# A nanobody against MtaR, substitution by substitution

The starting design was a 118-residue nanobody (VHH) directed at MtaR, a bacterial LysR-family regulator of methionine biosynthesis and transport. All structures and binding outcomes here were computed rather than measured.

Target sequence: MTLQQLKYAIEVANRGSMNEAAKRLFISQPSLSNAMKDLEEELRITIFERTNKGISLSKEGAEFLAYARQVVEQAELLEARYLNAKPSPQHFSVSTQTMRSR

Starting nanobody: QVQLVEYGGGSVQAGGYLRLSCVASGSTSGIFEMGWYRQAPGKERELVASIVFERFTSYADSVKGRFTISRDNAKNTVYLQMNSLKPEDTAVYYCAALSASPGPREYWGQGTQVTVSS

Computed backbone of the complex, before any changes:
Amino acid sequence: MTLQQLKYAIEVANRGSMNEAAKRLFISQPSLSNAMKDLEEELRITIFERTNKGISLSKEGAEFLAYARQVVEQAELLEARYLNAKPSPQHFSVSTQTMRSR
Amino acid sequence: QVQLVEYGGGSVQAGGYLRLSCVASGSTSGIFEMGWYRQAPGKERELVASIVFERFTSYADSVKGRFTISRDNAKNTVYLQMNSLKPEDTAVYYCAALSASPGPREYWGQGTQVTVSS
């Protein structure tokens, strides 16, 4: 299970369409569909169901996506803190220890 | 803990309309599904409508085309617009919510009476 798979699943749910999600993610619809099938196989659940009105969520899929959104949110906070952090103000320190981003 | 409070119940003539609202408070960040159930006297509680996130709706066959569920996540509020009401819609309507955080949990409101007279 990867962060990319979680982000893909969230985008499919947000769009309600595999094709629209693929467009927004800049990948082919077959690639997105295969990635979702791989995720569902690993979890041994069905997340997305096809209907005559497009995509719907299974019960387990809705619960999974609620967790997946929280995981992605925390991962984005980590990235913001450690990968995209702004330099701290220059109010300290004679040591070479750098202040962490705030 | 999540608390659910229903509003908007009452009495109306057949063919009329009502709008129910349910406000969720407390630890609401994990709520992924909200919905309305109803229980008429002598009957089992039944699903009327549900909504997952703000997009994925489900309806009982008996209310399709007449009732509409919607959700305002910013206010943690779910609505049930009930049009073309029939005496058969008379019941206590309960709000329910499913939360994934801190773990899977189901929450229920106290219920609000809806009475539709002929």

Numbering runs sequentially along each chain, not by an antibody scheme. The nanobody sat mainly on its CDR2, with Phe53 against the target's Leu57, Leu65, Ala66 and Arg69, and Val52 against its Ala62. Binder Phe56 covered target Ala13, Ser56 and Leu57, while binder Arg55 lay along target Arg15 and Gly16 and hydrogen-bonded to the Asn14 backbone. From CDR1, Phe32 rested on target Ala62, Glu63 and Ala66. From CDR3, the Ala100 backbone hydrogen-bonded to target Tyr67.

Each mutant was built from, and compared with, the template: the best design up to that point.

## F32V and A100D

Predicted binding after F32V and A100D was far worse than the template's. The mutant could not be placed reliably, so its contacts were unknown. Valine may have covered too little of the target helix, and aspartate may have been repelled by target Glu63.

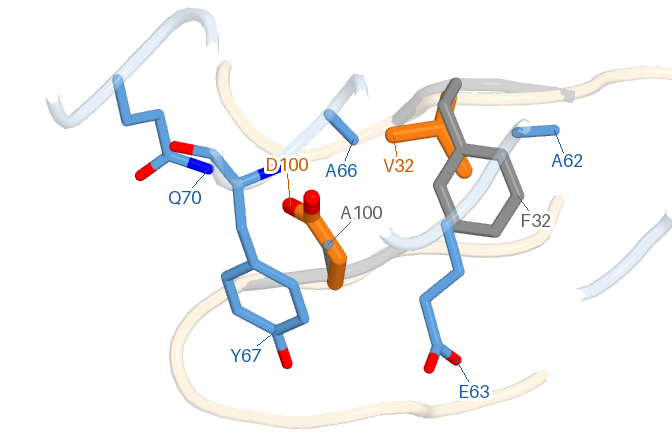
F32V and A100D overlaid on the template's pose, with old side chains gray, new ones orange, and target Ala62, Glu63, Ala66 and Tyr67 blue. Here and below, any dashes link polar atoms that lie close in one sampled model; the text follows the consensus of the predictions, so the two can differ.

## F53G and F56L

With F53G and F56L, the nanobody ended up with far worse modelled binding, and its position became uncertain. Both rings had touched target Leu57, so removing them probably cost much of the buried hydrophobic surface.

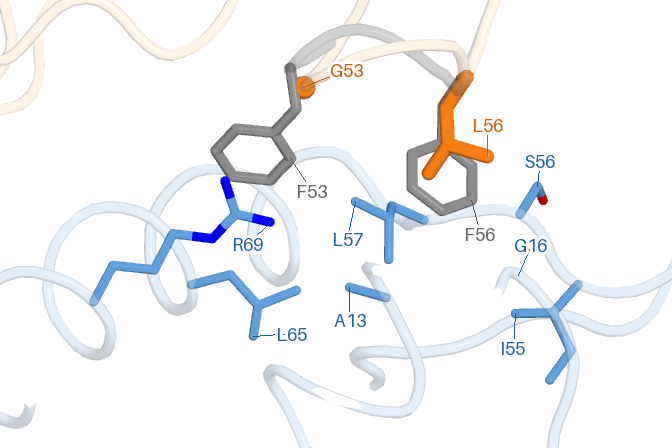
F53G and F56L overlaid on the template's pose, near target Ala13, Leu57 and Leu65.

## F32M and P104Y

F32M with P104Y was predicted to be unfavorable for binding. No dependable arrangement emerged. Flexible methionine may have fitted target Ala62, Glu63 and Ala66 less well than a flat ring. Replacing proline, which had only grazed target Glu63 and Tyr67, may also have loosened CDR3.

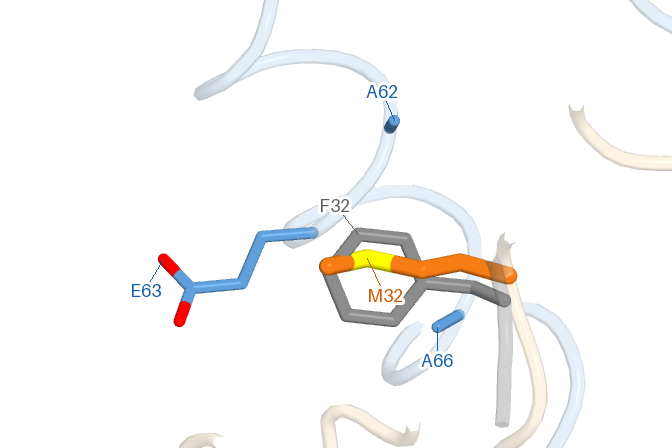
F32M beside target Ala62, Glu63 and Ala66.

## V52I and F53S

Once V52I and F53S were made, predicted recognition of the target deteriorated, and the placement was unclear. Isoleucine added little bulk beside target Ala62. Small, polar serine facing target Leu57 and Leu65 seemed the likelier problem.

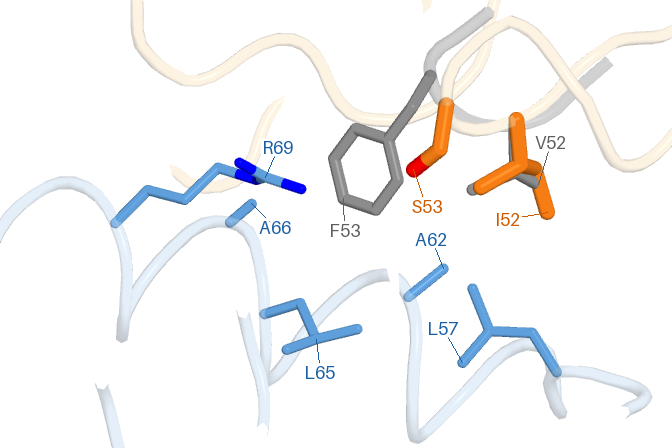
V52I and F53S with target Leu57, Ala62 and Leu65.

## F56L and L98V

Mutant F56L/L98V was modelled as a severely compromised binder, without a trustworthy orientation. Binder Leu98 had only brushed target Lys59, so suspicion fell more on losing the ring over target Ala13, Ser56 and Leu57.

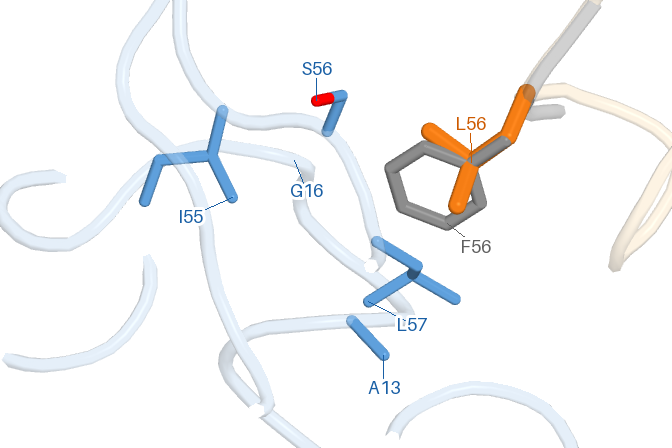
F56L overlaid on the template's pose, near target Ala13, Ser56 and Leu57.

## G30R and F32L

Computed binding after G30R and F32L fell far below the template's, and the new contacts could not be assigned. Arginine may have crowded the space near target Gln70, or leucine may have replaced the ring poorly against the target helix.

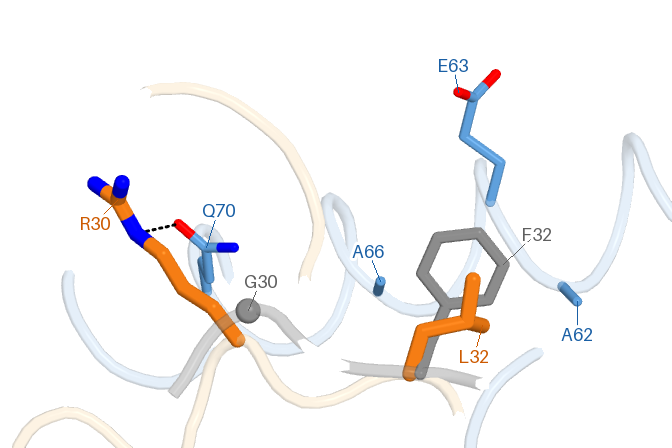
G30R and F32L with target Ala62, Glu63, Ala66 and Gln70.

## S29Q and F53W

As for S29Q and F53W, the nanobody ended up with better predicted binding. Binder Ser29 had made no steady contact, whereas Gln29 reached target Gln70. Tryptophan kept phenylalanine's partners, extended to target Ala13 and hydrogen-bonded to target Asn14.

Elsewhere, binder Glu54 and Arg105 gained salt bridges to target Arg69 and Glu63, respectively. Binder Ala100 moved its hydrogen bond from target Tyr67 to Gln70, and binder Phe56 lost target Ala13. The gain could therefore have had several sources. This mutant became the template.

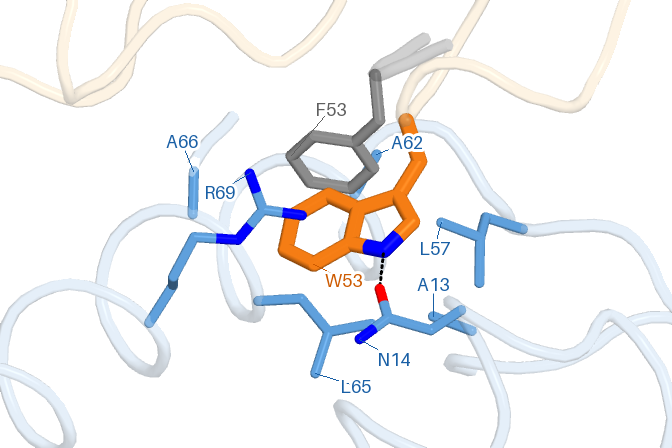
F53W among target Ala13, Asn14, Leu57, Leu65 and Arg69.

## V52Y and E54G

V52Y with E54G was computed to be unfavorable for binding. Where valine had made only light contact, tyrosine lay against target Leu57, Lys59 and Ala62 and hydrogen-bonded to the Leu57 backbone. Binder Glu33 and Ser50 also engaged target Lys59. However, glycine gave up the salt bridge to target Arg69, and binder Arg55 lost target Gly16. Those losses, or a floppier loop, may have outweighed the additions.

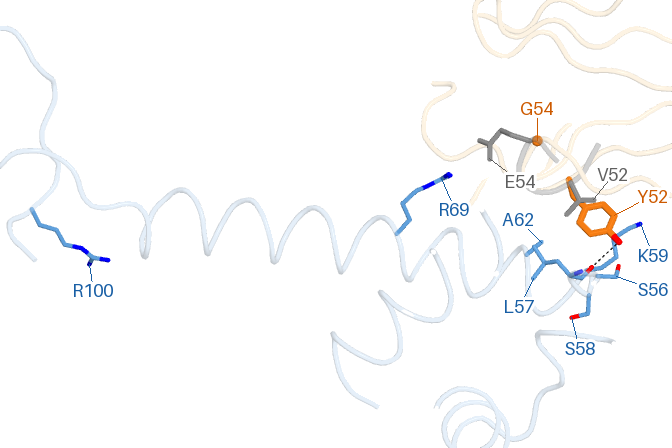
V52Y and E54G with target Leu57, Lys59, Ala62 and Arg69.

## G30L and W53F

When G30L and W53F were made, modelled recognition improved. Leucine settled against target Ala66 and Tyr67, offering nonpolar surface that glycine lacked. The restored phenylalanine gave up target Ala13 and Asn14 but reached Ala62. Binder Phe56 regained target Ala13, binder Phe32 lost target Ala66, and binder Ala100 met target Glu63 and returned its hydrogen bond to Tyr67.

This became the template. It differed from the start only by S29Q and G30L, so that pair improved the prediction without any help from tryptophan.

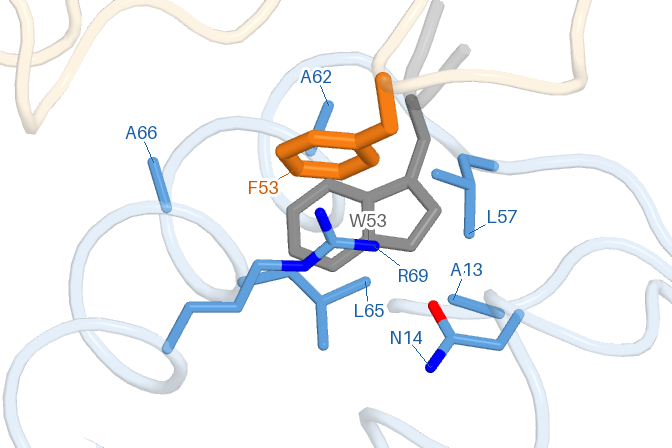
W53F among target Leu57, Ala62, Leu65, Ala66 and Arg69.

## L30F and R55G

Mutant L30F/R55G behaved as a compromised binder in the prediction. The new ring kept target Tyr67 but traded Ala66 for Gln70, and binder Phe53 also lost Ala66. Glycine made a backbone hydrogen bond to target Ala13, which probably did not repay the loss of arginine's contacts along target Arg15 and Gly16.

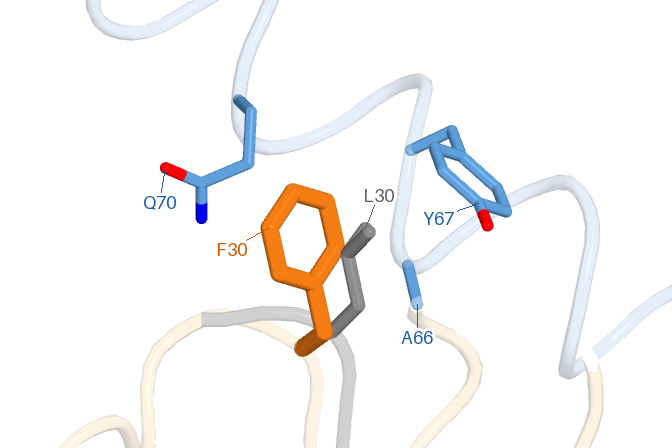
L30F beside target Ala66, Tyr67 and Gln70.

## R55Q and R105K

Expected binding after R55Q and R105K was worse than the template's. Glutamine lost the hydrogen bond to the target's Arg15 backbone and merely skimmed that stretch. Lysine kept the positive charge but not the salt bridge to target Glu63, suggesting that arginine's reach and forked tip mattered. Binder Phe32 regained target Ala66 without rescuing the mutant.

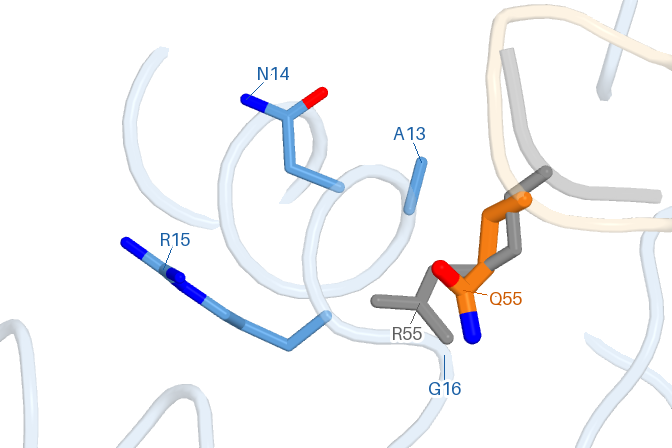
R55Q beside target Ala13, Asn14, Arg15 and Gly16.

## F53L and R55S

F53L and R55S left the nanobody with far worse predicted binding. Leucine held target Leu57, Leu65 and Arg69 but lost Ala62 and Ala66. Serine hydrogen-bonded to the target's Ala13 backbone but left Arg15 and Gly16 uncovered. Although binder Phe56 gained target Ile55, the smaller side chains probably filled the site less well.

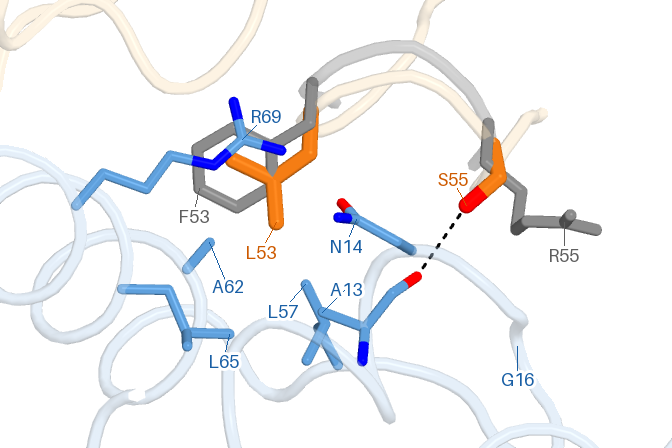
F53L and R55S with target Ala13, Gly16, Leu57, Ala62 and Leu65.

## F53K and R105K

F53K with R105K was predicted to be strongly unfavorable, and no credible complex formed. Lysine at position 53 would have put a charge among the target's leucines and near its positive Arg69. The salt bridge to target Glu63 may also have gone again.

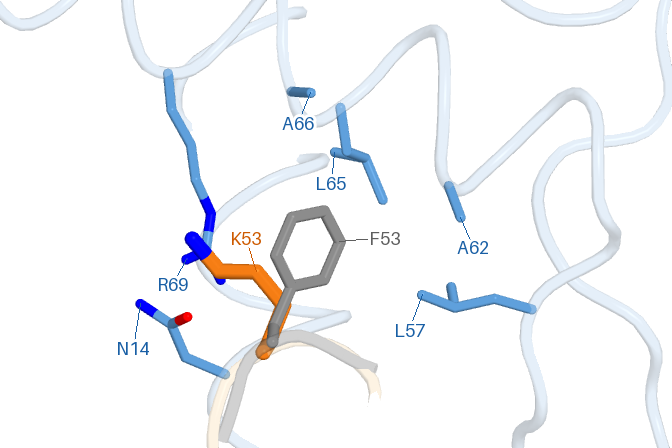
F53K overlaid on the template's pose, near target Leu57, Leu65 and Arg69.

## R55H and S101N

With R55H and S101N in place, computed recognition deteriorated. Histidine engaged target Asn14 instead of Arg15 and Gly16, perhaps being too short to lie along them. Asparagine lost serine's faint contact with target Tyr67, while binder Phe56 picked up target Ile55.

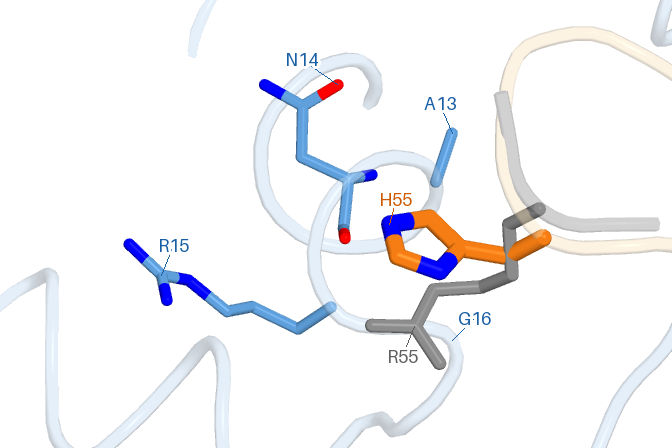
R55H beside target Asn14, Arg15 and Gly16.

## L30I and R105E

Mutant L30I/R105E was predicted to be a badly compromised binder and could not be positioned with confidence. Glutamate probably turned attraction to target Glu63 into repulsion. Isoleucine, which branches closer to the backbone than leucine, may also have fitted target Ala66 and Tyr67 poorly.

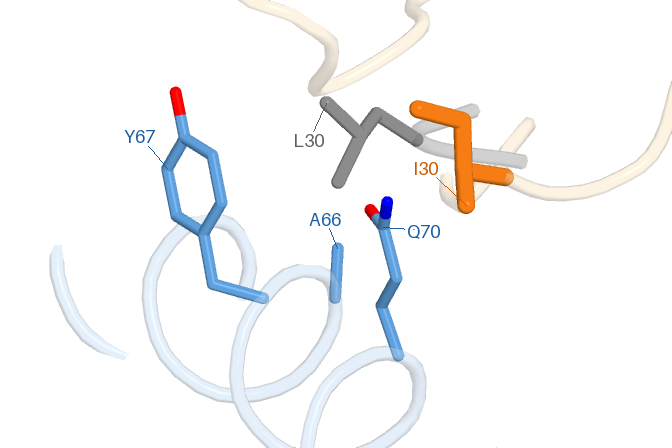
L30I beside target Ala66, Tyr67 and Gln70.

## F53L and F56L

Modelled binding after F53L and F56L was far worse than the template's, with no reliable geometry. Both positions stayed hydrophobic, which suggested that the surface around target Leu57 also needed the size or flatness of a ring at one or both.

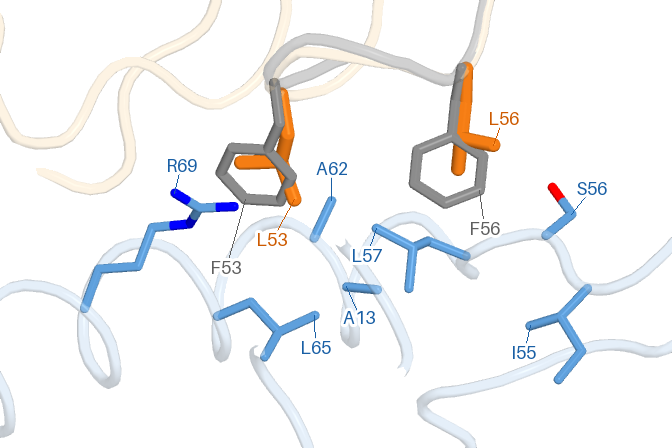
F53L and F56L with target Ala13, Leu57, Leu65 and Arg69.

## F56W and L98K

With F56W and L98K, the nanobody ended up with better computed binding. Tryptophan kept target Ala13, Ser56 and Leu57, spread onto Gly16 and Ile55, and hydrogen-bonded to the Ala13 backbone. Its indole offers both a broader face and a hydrogen-bond donor.

Binder Leu98 had made no steady contact, and lysine brought a like charge close to target Lys59. Tryptophan was thus the more plausible source of the gain, although it was not tested alone. Both substitutions entered the template.

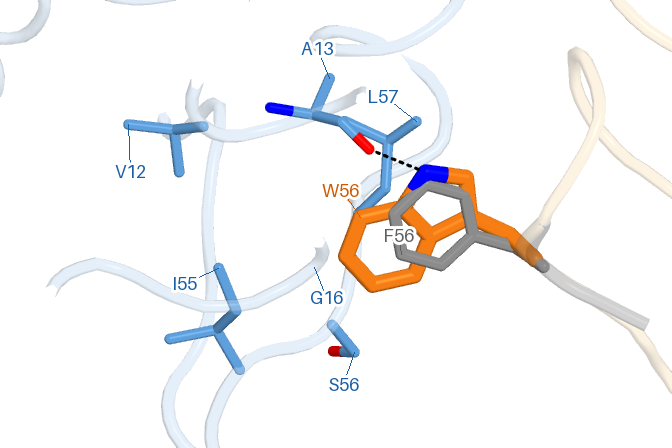
F56W among target Ala13, Gly16, Ile55, Ser56 and Leu57.

## F53V and S101V

F53V with S101V was highly unfavorable for predicted binding and left the placement unresolved. Binder Ser101 had scarcely met target Tyr67, so the likelier cause was that valine at position 53 could not span the target from Leu57 to Arg69.

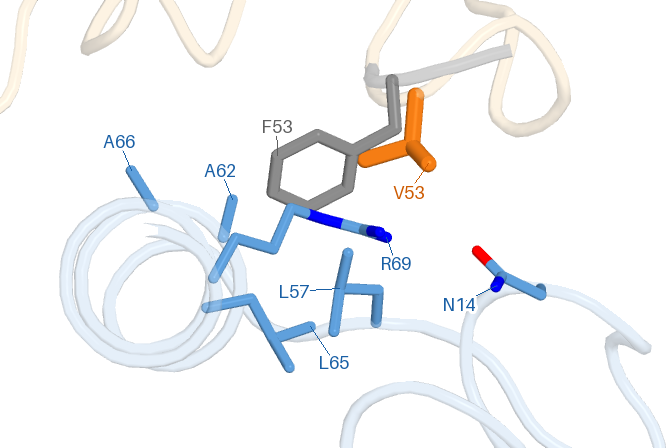
F53V among target Leu57, Ala62, Leu65, Ala66 and Arg69.

## Q29S and F53Y

After Q29S and F53Y, predicted recognition deteriorated. Serine lost the backbone hydrogen bond and most of the contact with target Gln70. Tyrosine kept target Leu57, Leu65 and Arg69, but hydrogen-bonded to the Ala62 and Ala66 backbones instead of nestling against those residues. Either the cost of burying a hydroxyl or the looser CDR1 contact could have been responsible.

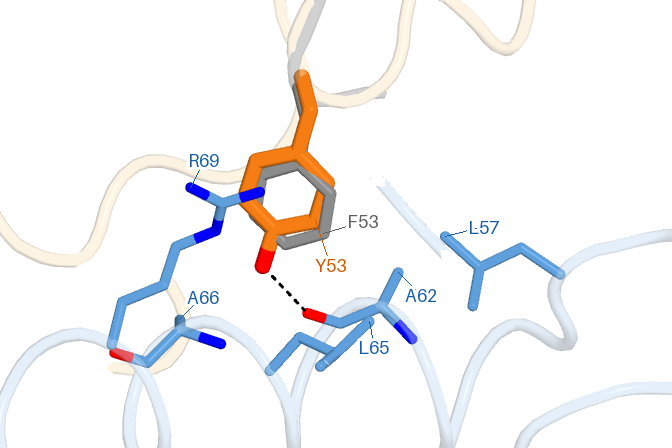
F53Y among target Leu57, Ala62, Leu65, Ala66 and Arg69.

## The final design

The best design carried S29Q, G30L, F56W and L98K. It was predicted to bind far better than the start, with moderate confidence in its interface.

Final sequence: QVQLVEYGGGSVQAGGYLRLSCVASGSTQLIFEMGWYRQAPGKERELVASIVFERWTSYADSVKGRFTISRDNAKNTVYLQMNSLKPEDTAVYYCAAKSASPGPREYWGQGTQVTVSS

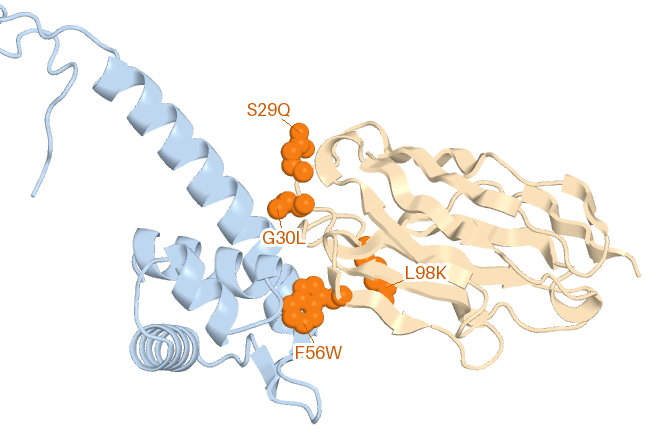
The final complex, with the target pale blue, the binder pale orange, and side chains that differ from the start as orange spheres.

## What MtaR wants from a binder

Substitutions came in pairs, so preferences at single positions remain inferences. The predictions favored an aromatic CDR2 core around target Leu57. Binder Phe53 suited the largely nonpolar patch by target Leu65, where tryptophan was also tolerated, and binder Trp56 spanned target Ala13 to Ile55.

Along the target helix from Ala62 to Gln70, they favored a ring at binder position 32, leucine at 30, glutamine at 29 and a small alanine at 100. They also favored arginine at binder positions 55, to reach the target backbone at Asn14 and Arg15, and 105, to pair with target Glu63.

The predictions argued against small, aliphatic or charged replacements for the binder's rings at 32, 53 and 56, against shortening either arginine, and against acidic side chains near target Glu63. New hydrogen bonds were not enough when existing packing or a salt bridge was given up, as in the mutants carrying tyrosine at 52 or 53.